# Shaping a nanobody against an HK97 gp10 family phage protein

The starting design is a nanobody aimed at an HK97 gp10 family phage protein from Limosilactobacillus. All structures and binding outcomes here are computed, and none has been measured.

Target: MSKNFVKLEGITELSNGLKDRTHMSDVKAIVKQNGAELQSKAQDNMDQAYTKGYSTGATKRSTSVRIADRGLTAIVGPHTKYFSYLEYGTRFMDAKPTLGPALTYQALRFVDQLNRLFM

Starting nanobody: QVQLVESGGGLVQAGGSLRLSCAASGFTDGYYYTHWYRQAPGKEREWVAAIDSSGDDTHYADSVKGRFTISRDNAKNTVYLQMNSLKPEDTAVYYCNVLYLTGDGRIRQYWGQGTQVTVSS

In silico complex, binder last:
Amino acid sequence: MSKNFVKLEGITELSNGLKDRTHMSDVKAIVKQNGAELQSKAQDNMDQAYTKGYSTGATKRSTSVRIADRGLTAIVGPHTKYFSYLEYGTRFMDAKPTLGPALTYQALRFVDQLNRLFM
Amino acid sequence: QVQLVESGGGLVQAGGSLRLSCAASGFTDGYYYTHWYRQAPGKEREWVAAIDSSGDDTHYADSVKGRFTISRDNAKNTVYLQMNSLKPEDTAVYYCNVLYLTGDGRIRQYWGQGTQVTVSS
Repeated sequence: MSKNFVKLEGITELSNGLKDRTHMSDVKAIVKQNGAELQSKAQDNMDQAYTKGYSTGATKRSTSVRIADRGLTAIVGPHTKYFSYLEYGTRFMDAKPTLGPALTYQALRFVDQLNRLFM
Repeated sequence: QVQLVESGGGLVQAGGSLRLSCAASGFTDGYYYTHWYRQAPGKEREWVAAIDSSGDDTHYADSVKGRFTISRDNAKNTVYLQMNSLKPEDTAVYYCNVLYLTGDGRIRQYWGQGTQVTVSS
């Protein structure tokens, strides 16, 4: 996977009767909602972290969410080639992480919602 | 690398008590829930109780509320299910399960091998 994208992967390894049509529909809804929220959080972080407006617009506008694996995976990230330099820094520029922290934040909400579904 | 090992099952008379343990290895950090499930012969697996990795958030199926208590010891990375006032209908293989969040945003599911609980009348 490109360093420009992160994934929220729903439960593809469900076994022993946890996987049924009703719960699978709910899992897909949770994936879709959390993908959209992750996109928004990443874009908000970009607004806060990228202090020079001429670069924030392109990366923010390019940030997309794509649903994969029959609805069980959300893939989120920007499409600019220079995003990795912004996120991880270079020898000459300090890192300005946006997508990584958004993933950390959103993944907690994602795991909480998934766990509660099966209670 | 991740392993869950249940222990503490056995034969007990109705009204008795048992404490099950689920010892985890291969992960210690992060936010996750440990669940107990049980499965009697010829029946679908049934969710029993859950506790989050902090130990502060606990949940119980209606059929066990007031009789079972889930807890954890983070120093030992072990989750316990204290089962009191046991009934013949509690007879089952008990499994622990973890939905673990990896650092890359993936949810991974792990199961133990199970421990047999038999409650005689």

Numbering is sequential along each chain, not by an antibody scheme. The nanobody's Tyr31, Tyr33 and His35 (CDR1) lie along the target's C-terminal helix, from Leu108 to Met119. Its Asp57 (CDR2) pairs with target Arg116, while CDR3 spans that helix and the target's N-terminal segment around Glu9. Each variant alters the current lead, the best nanobody so far.

## Tyr33His/Arg106Lys

After Tyr33His/Arg106Lys, does the nanobody bind more or less avidly? Much less avidly, the prediction says, and no reliable pose emerges. Tyr33 hydrogen-bonds to target Asp112 and rests on Asn115 and Met119, while Arg106 in CDR3 forms a salt bridge with target Glu9. Histidine is shorter and lysine lacks arginine's broad charged head, so either could be responsible. The starting design stays.

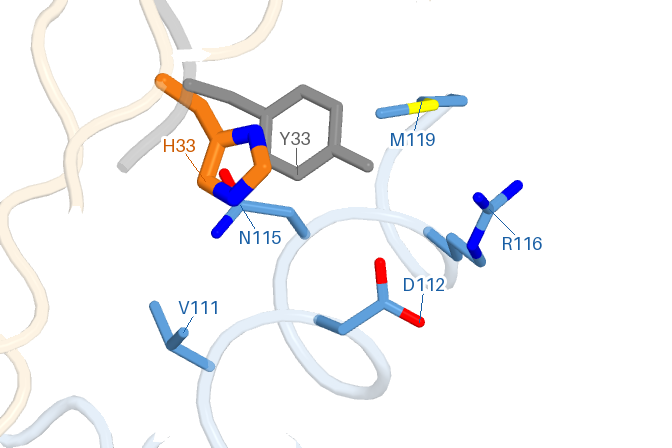
Tyr33His laid onto the earlier pose near target Asp112, Asn115 and Met119, with the old side chain gray, the new one orange and target residues blue. Only one of the repeated predictions is pictured each time, with dashes for its possible hydrogen bonds; the description keeps to bonds found in a majority of the models.

## Leu99Ile/Leu101Asn

What is the net effect of Leu99Ile/Leu101Asn? A large predicted loss, with no convincing placement. These CDR3 leucines cover target Ile11 and Asn115 (Leu99) and Ala107 (Leu101). Branching near the backbone at 99, or a polar amide at 101, may suit this largely nonpolar surface poorly. Neither is kept.

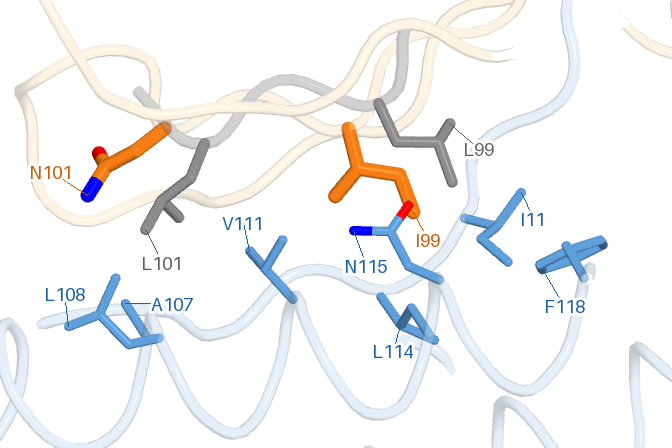
Leu99Ile/Leu101Asn with target Ile11, Ala107, Val111 and Asn115.

## Tyr31Phe/Leu101Tyr

How is Tyr31Phe/Leu101Tyr expected to compare with the current lead? Binding is likely comparable. Without its hydroxyl, residue 31 loses the hydrogen bond to target Asp112 and only grazes Leu108 and Val111. Tyr101 adds target Val111 to its Ala107 contact, and nanobody Gly105 gains a backbone bond to target Glu9. Gains and losses may cancel, and the lead stands.

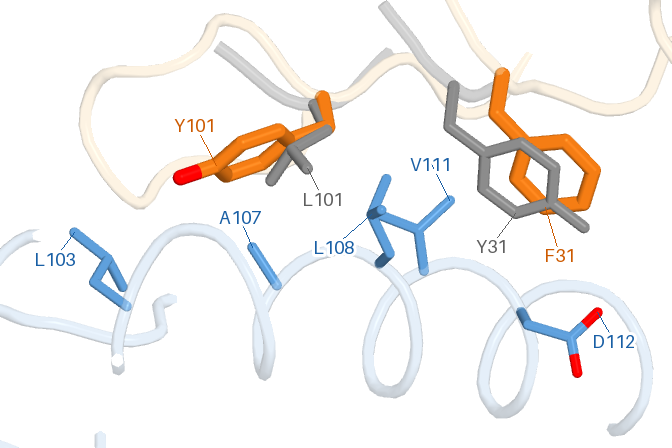
Tyr31Phe/Leu101Tyr with target Ala107, Leu108, Val111 and Asp112.

## Tyr31Lys/Ile107Val

Does Tyr31Lys/Ile107Val make binding more or less avid? More avid, by prediction. Lys31 gives up the tyrosine's contacts, and Tyr33 loses its bond to target Asp112. In CDR3, however, Val107 keeps isoleucine's packing on target Phe110 and Val111, adds Leu114, and bonds backbone to backbone with Glu9. The smaller side chain may let the loop settle closer, though its effect is not isolated. Both replacements carry forward.

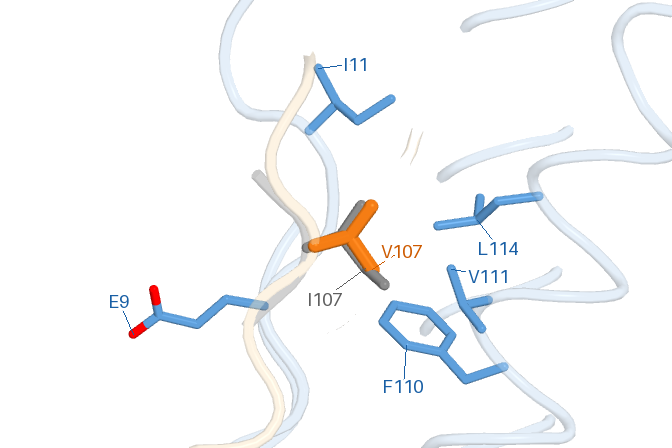
Ile107Val with target Glu9, Phe110, Val111 and Leu114.

## His59Phe/Asp104Met

What does His59Phe/Asp104Met do to binding overall? The model gives a large loss and no dependable pose. His59 in CDR2 leans on target Met119, while Asp104 in CDR3 only brushes target Lys7 and Leu103. Phenylalanine usually suits a methionine neighbor, so the contacts leave this unexplained. The lead is retained.

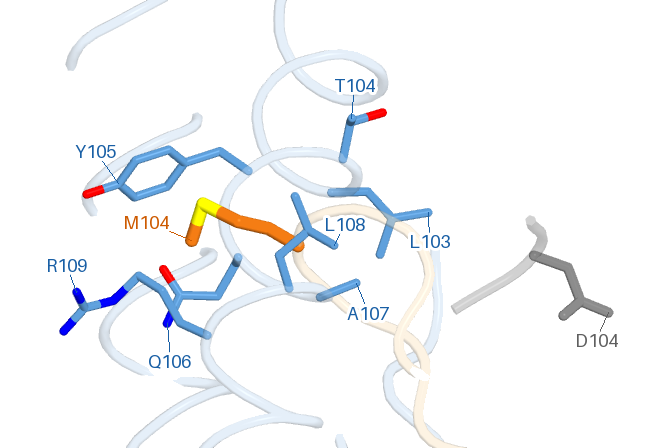
Asp104Met laid onto the earlier pose near target Leu103, Thr104 and Ala107.

## Tyr33Lys/Asp57Gln

What should we expect from Tyr33Lys/Asp57Gln? Binding is likely much impaired, and the pose is uncertain. Lysine removes the ring lying on target Asn115 and Met119. Asp57 has no stable contact in this lead, but both replacements add net positive charge near target Arg116, which may be unfavorable. Both are dropped.

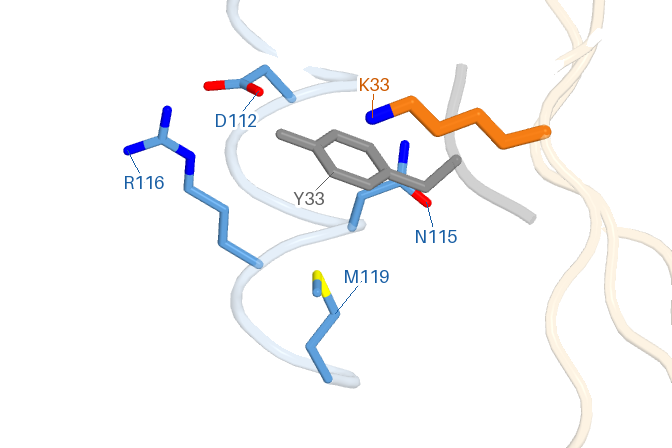
Tyr33Lys with target Asp112, Asn115, Arg116 and Met119.

## Tyr33Arg/Gln109Met

With Tyr33Arg/Gln109Met, is binding tighter or looser? Far looser in the model, which cannot place the nanobody reliably. Gln109 in CDR3 only skims target Ile11, Glu13 and Ser15 in this lead. Losing Tyr33's packing on target Asn115 and Met119 therefore seems the likelier cause. The lead holds.

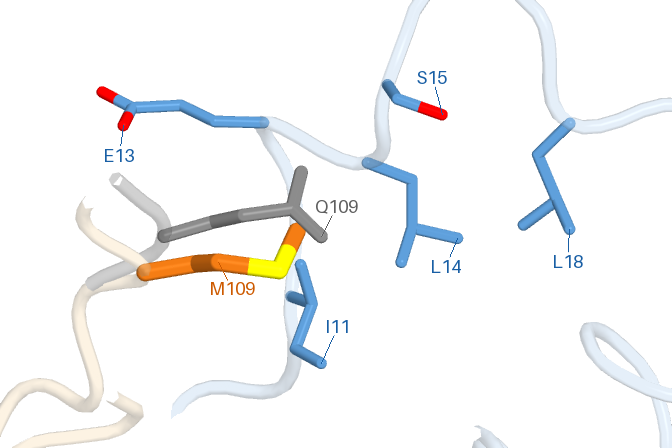
Gln109Met with target Ile11, Glu13, Leu14 and Ser15.

## Tyr33Trp/His35Leu

What is the net result of Tyr33Trp/His35Leu? A large computed loss, without a trustworthy pose. Tryptophan stays aromatic but may crowd target Asn115 and Met119, and leucine cannot reproduce His35's side-chain hydrogen bond to target Asn115. Neither is adopted.

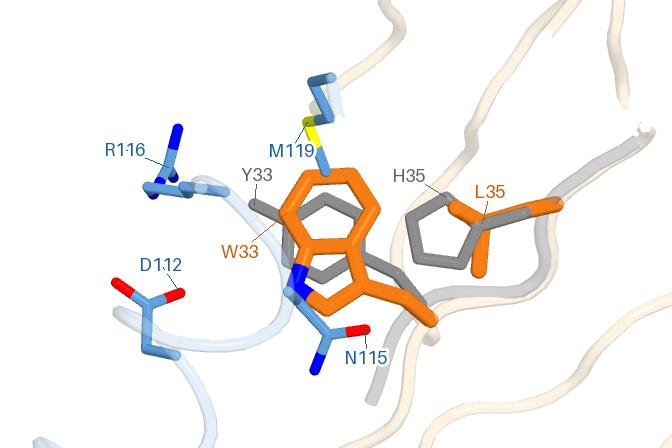
Tyr33Trp/His35Leu laid onto the earlier pose near target Asp112, Asn115, Arg116 and Met119.

## His35Lys/Asp104Arg

How should His35Lys/Asp104Arg fare against the current lead? Predicted binding is improved. Lys35 preserves histidine's bond to target Asn115 and its packing on Met119, and now also packs against Asn115 and bonds to its backbone. A flexible chain tipped with a hydrogen-bond donor plausibly suits this spot. Arg104 stays peripheral, although its charge reversal could contribute. This variant becomes the lead.

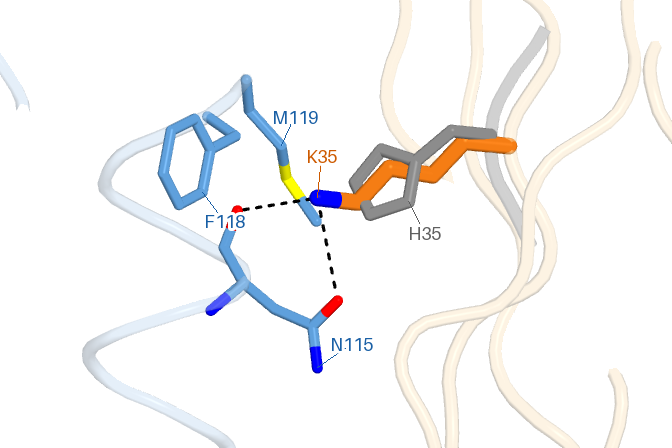
His35Lys with target Asn115, Phe118 and Met119.

## Asp57Glu/Gln109Ile

After Asp57Glu/Gln109Ile, is binding more or less avid? Less avid, the model suggests. In this lead Asp57 again forms a salt bridge with target Arg116, which the longer glutamate loses despite its equal charge. Ile109 still touches target Leu14 but lacks glutamine's hydrogen bonds to the Glu13 and Leu14 backbone. Either loss could matter, and the lead stays.

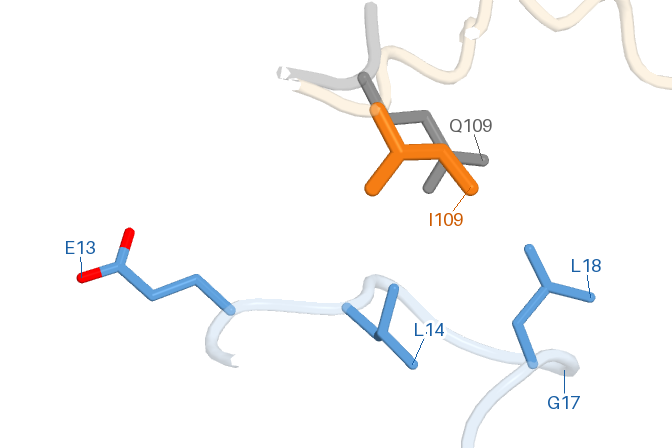
Gln109Ile with target Glu13, Leu14 and Leu18.

## Leu99Ser/Arg106Lys

Where does Leu99Ser/Arg106Lys leave binding on balance? At a large predicted loss, with no credible pose. Leu99 here sits against target Leu14, Leu114 and Asn115, a patch that small, polar serine probably cannot fill. Lysine may also disturb Arg106's packing on target Glu9. Both are discarded.

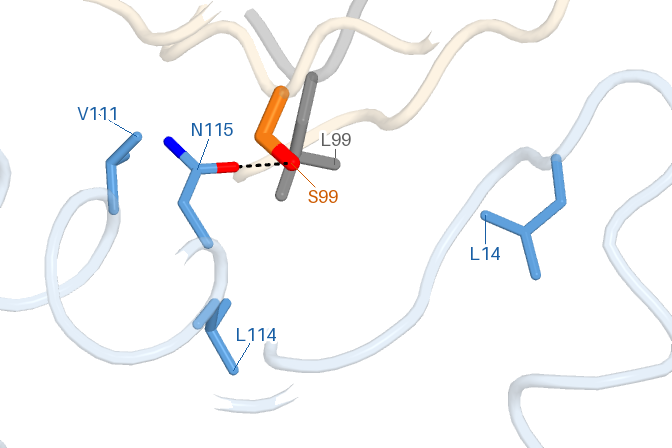
Leu99Ser with target Leu14, Val111, Leu114 and Asn115.

## Asp52Ser/Leu99Met

What is the expected outcome of Asp52Ser/Leu99Met? Binding is likely improved. Residue 52 in CDR2 has no lasting contact before or after. Met99 keeps target Leu114 and Asn115, trades Leu14 for Ile11 and Phe118, and adds a backbone hydrogen bond with Asn115. Its unbranched chain may fit this hydrophobic patch better, though Ser52 could help indirectly. Both enter the lead.

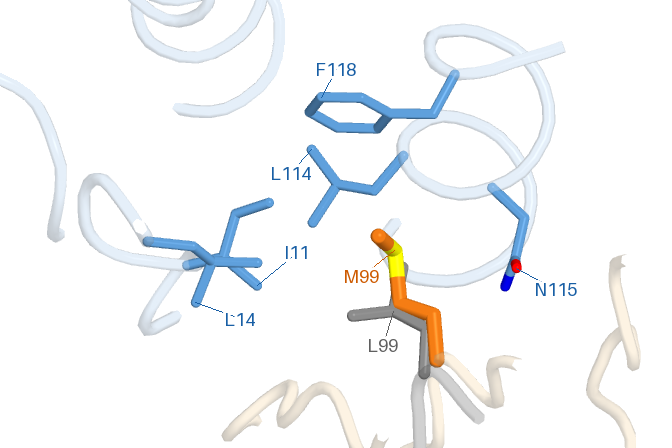
Leu99Met with target Ile11, Leu14, Leu114, Asn115 and Phe118.

## Tyr32Ser/Thr102Gly

Does Tyr32Ser/Thr102Gly strengthen or weaken binding? Apparently neither, as predicted binding looks unchanged. Residues 32 (CDR1) and 102 (CDR3) engage the target in neither version. Nearby Tyr33 exchanges its contacts with target Arg116 and Met119 for Val111 and Asp112, perhaps an even trade. The lead is kept.

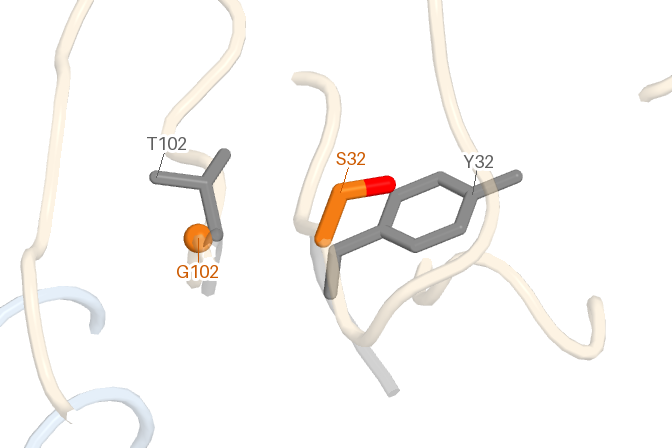
Tyr32Ser/Thr102Gly, with no target residue close enough to draw.

## Asp56Ser/Gln109Leu

What is the net effect of Asp56Ser/Gln109Leu? Essentially none is predicted. Residue 56 in CDR2 still makes no steady contact. Leu109 packs on target Ile11, which glutamine only brushes in this lead, but Tyr33 loses target Arg116 and Met119 while gaining Asp112. These shifts may offset each other, and the lead remains.

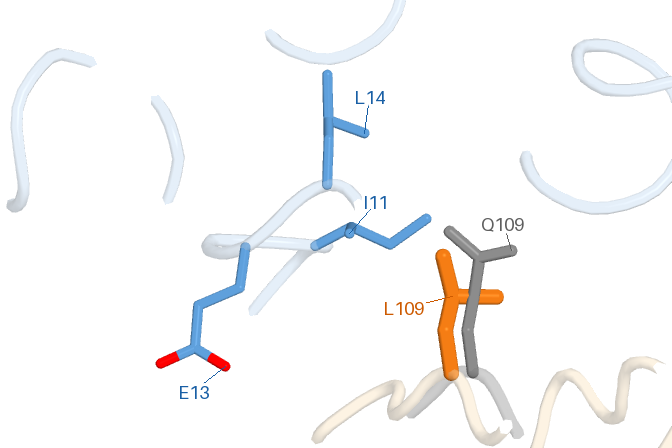
Gln109Leu with target Ile11, Glu13 and Leu14.

## Lys35Gln/Leu101Tyr

How is Lys35Gln/Leu101Tyr expected to compare? Binding is likely much impaired, with no reliable pose. Tyrosine displaces a leucine lying on target Ala107 and Val111, but it was tolerated earlier in another background. Suspicion therefore falls on Gln35, which is shorter than lysine and uncharged, and may not hold the target's Asn115 backbone. Neither is kept.

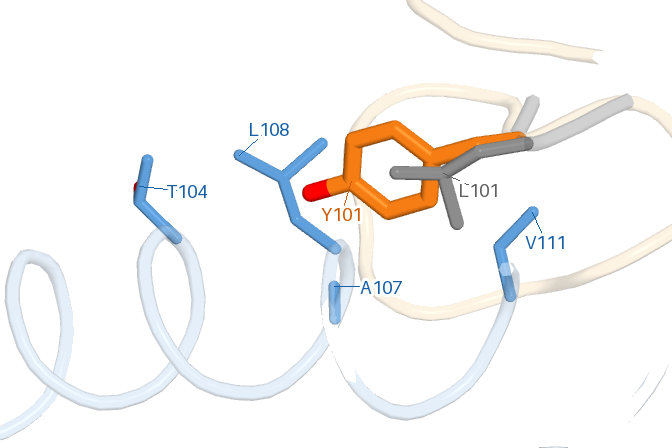
Leu101Tyr with target Thr104, Ala107, Leu108 and Val111.

## Lys35Arg/Leu101Met

After Lys35Arg/Leu101Met, is binding more or less avid? Much less avid, by prediction. Arg35 only grazes target Asn115 and Phe118, losing lysine's backbone bond and Met119 packing, so positive charge alone seems insufficient. Met101 keeps target Ala107 but loses Val111. The lead is unchanged.

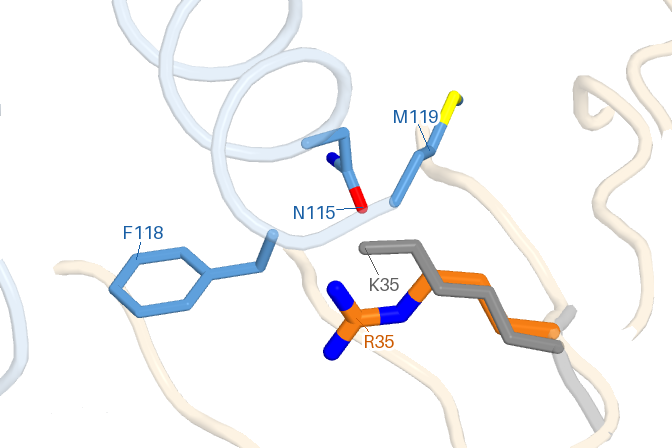
Lys35Arg with target Asn115, Phe118 and Met119.

## The resulting design

The best design carries Tyr31Lys/His35Lys/Asp52Ser/Leu99Met/Asp104Arg/Ile107Val. It is predicted to bind far better than the start, with a moderately confident interface.

Final nanobody: QVQLVESGGGLVQAGGSLRLSCAASGFTDGKYYTKWYRQAPGKEREWVAAISSSGDDTHYADSVKGRFTISRDNAKNTVYLQMNSLKPEDTAVYYCNVMYLTGRGRVRQYWGQGTQVTVSS

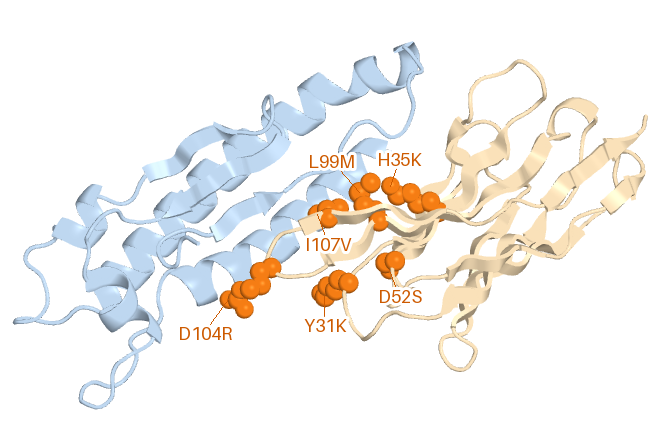
The final complex, with the target pale blue, the nanobody pale orange and side chains that differ from the start as orange spheres.

## What this target wants

Because replacements came in pairs, single-position preferences are inferences. The predictions favor covering target Ile11, Phe110, Val111, Leu114 and Phe118 with a flexible methionine at nanobody position 99 and a compact valine at 107, with Leu101 alongside. They favor Tyr33 and Lys35 against target Asn115 and Met119, supported by Trp47 and His59 on Met119. Asp57 pairs with target Arg116, while Arg106 and the CDR3 backbone hold target Glu9.

Nanobody positions 32, 56 and 102 appear tolerant. The predictions argue against replacing Tyr33 or Arg106, against isoleucine or serine at 99, and against leucine, glutamine or arginine at 35. Even replacements that preserve charge need caution, since reach and shape appear to matter too.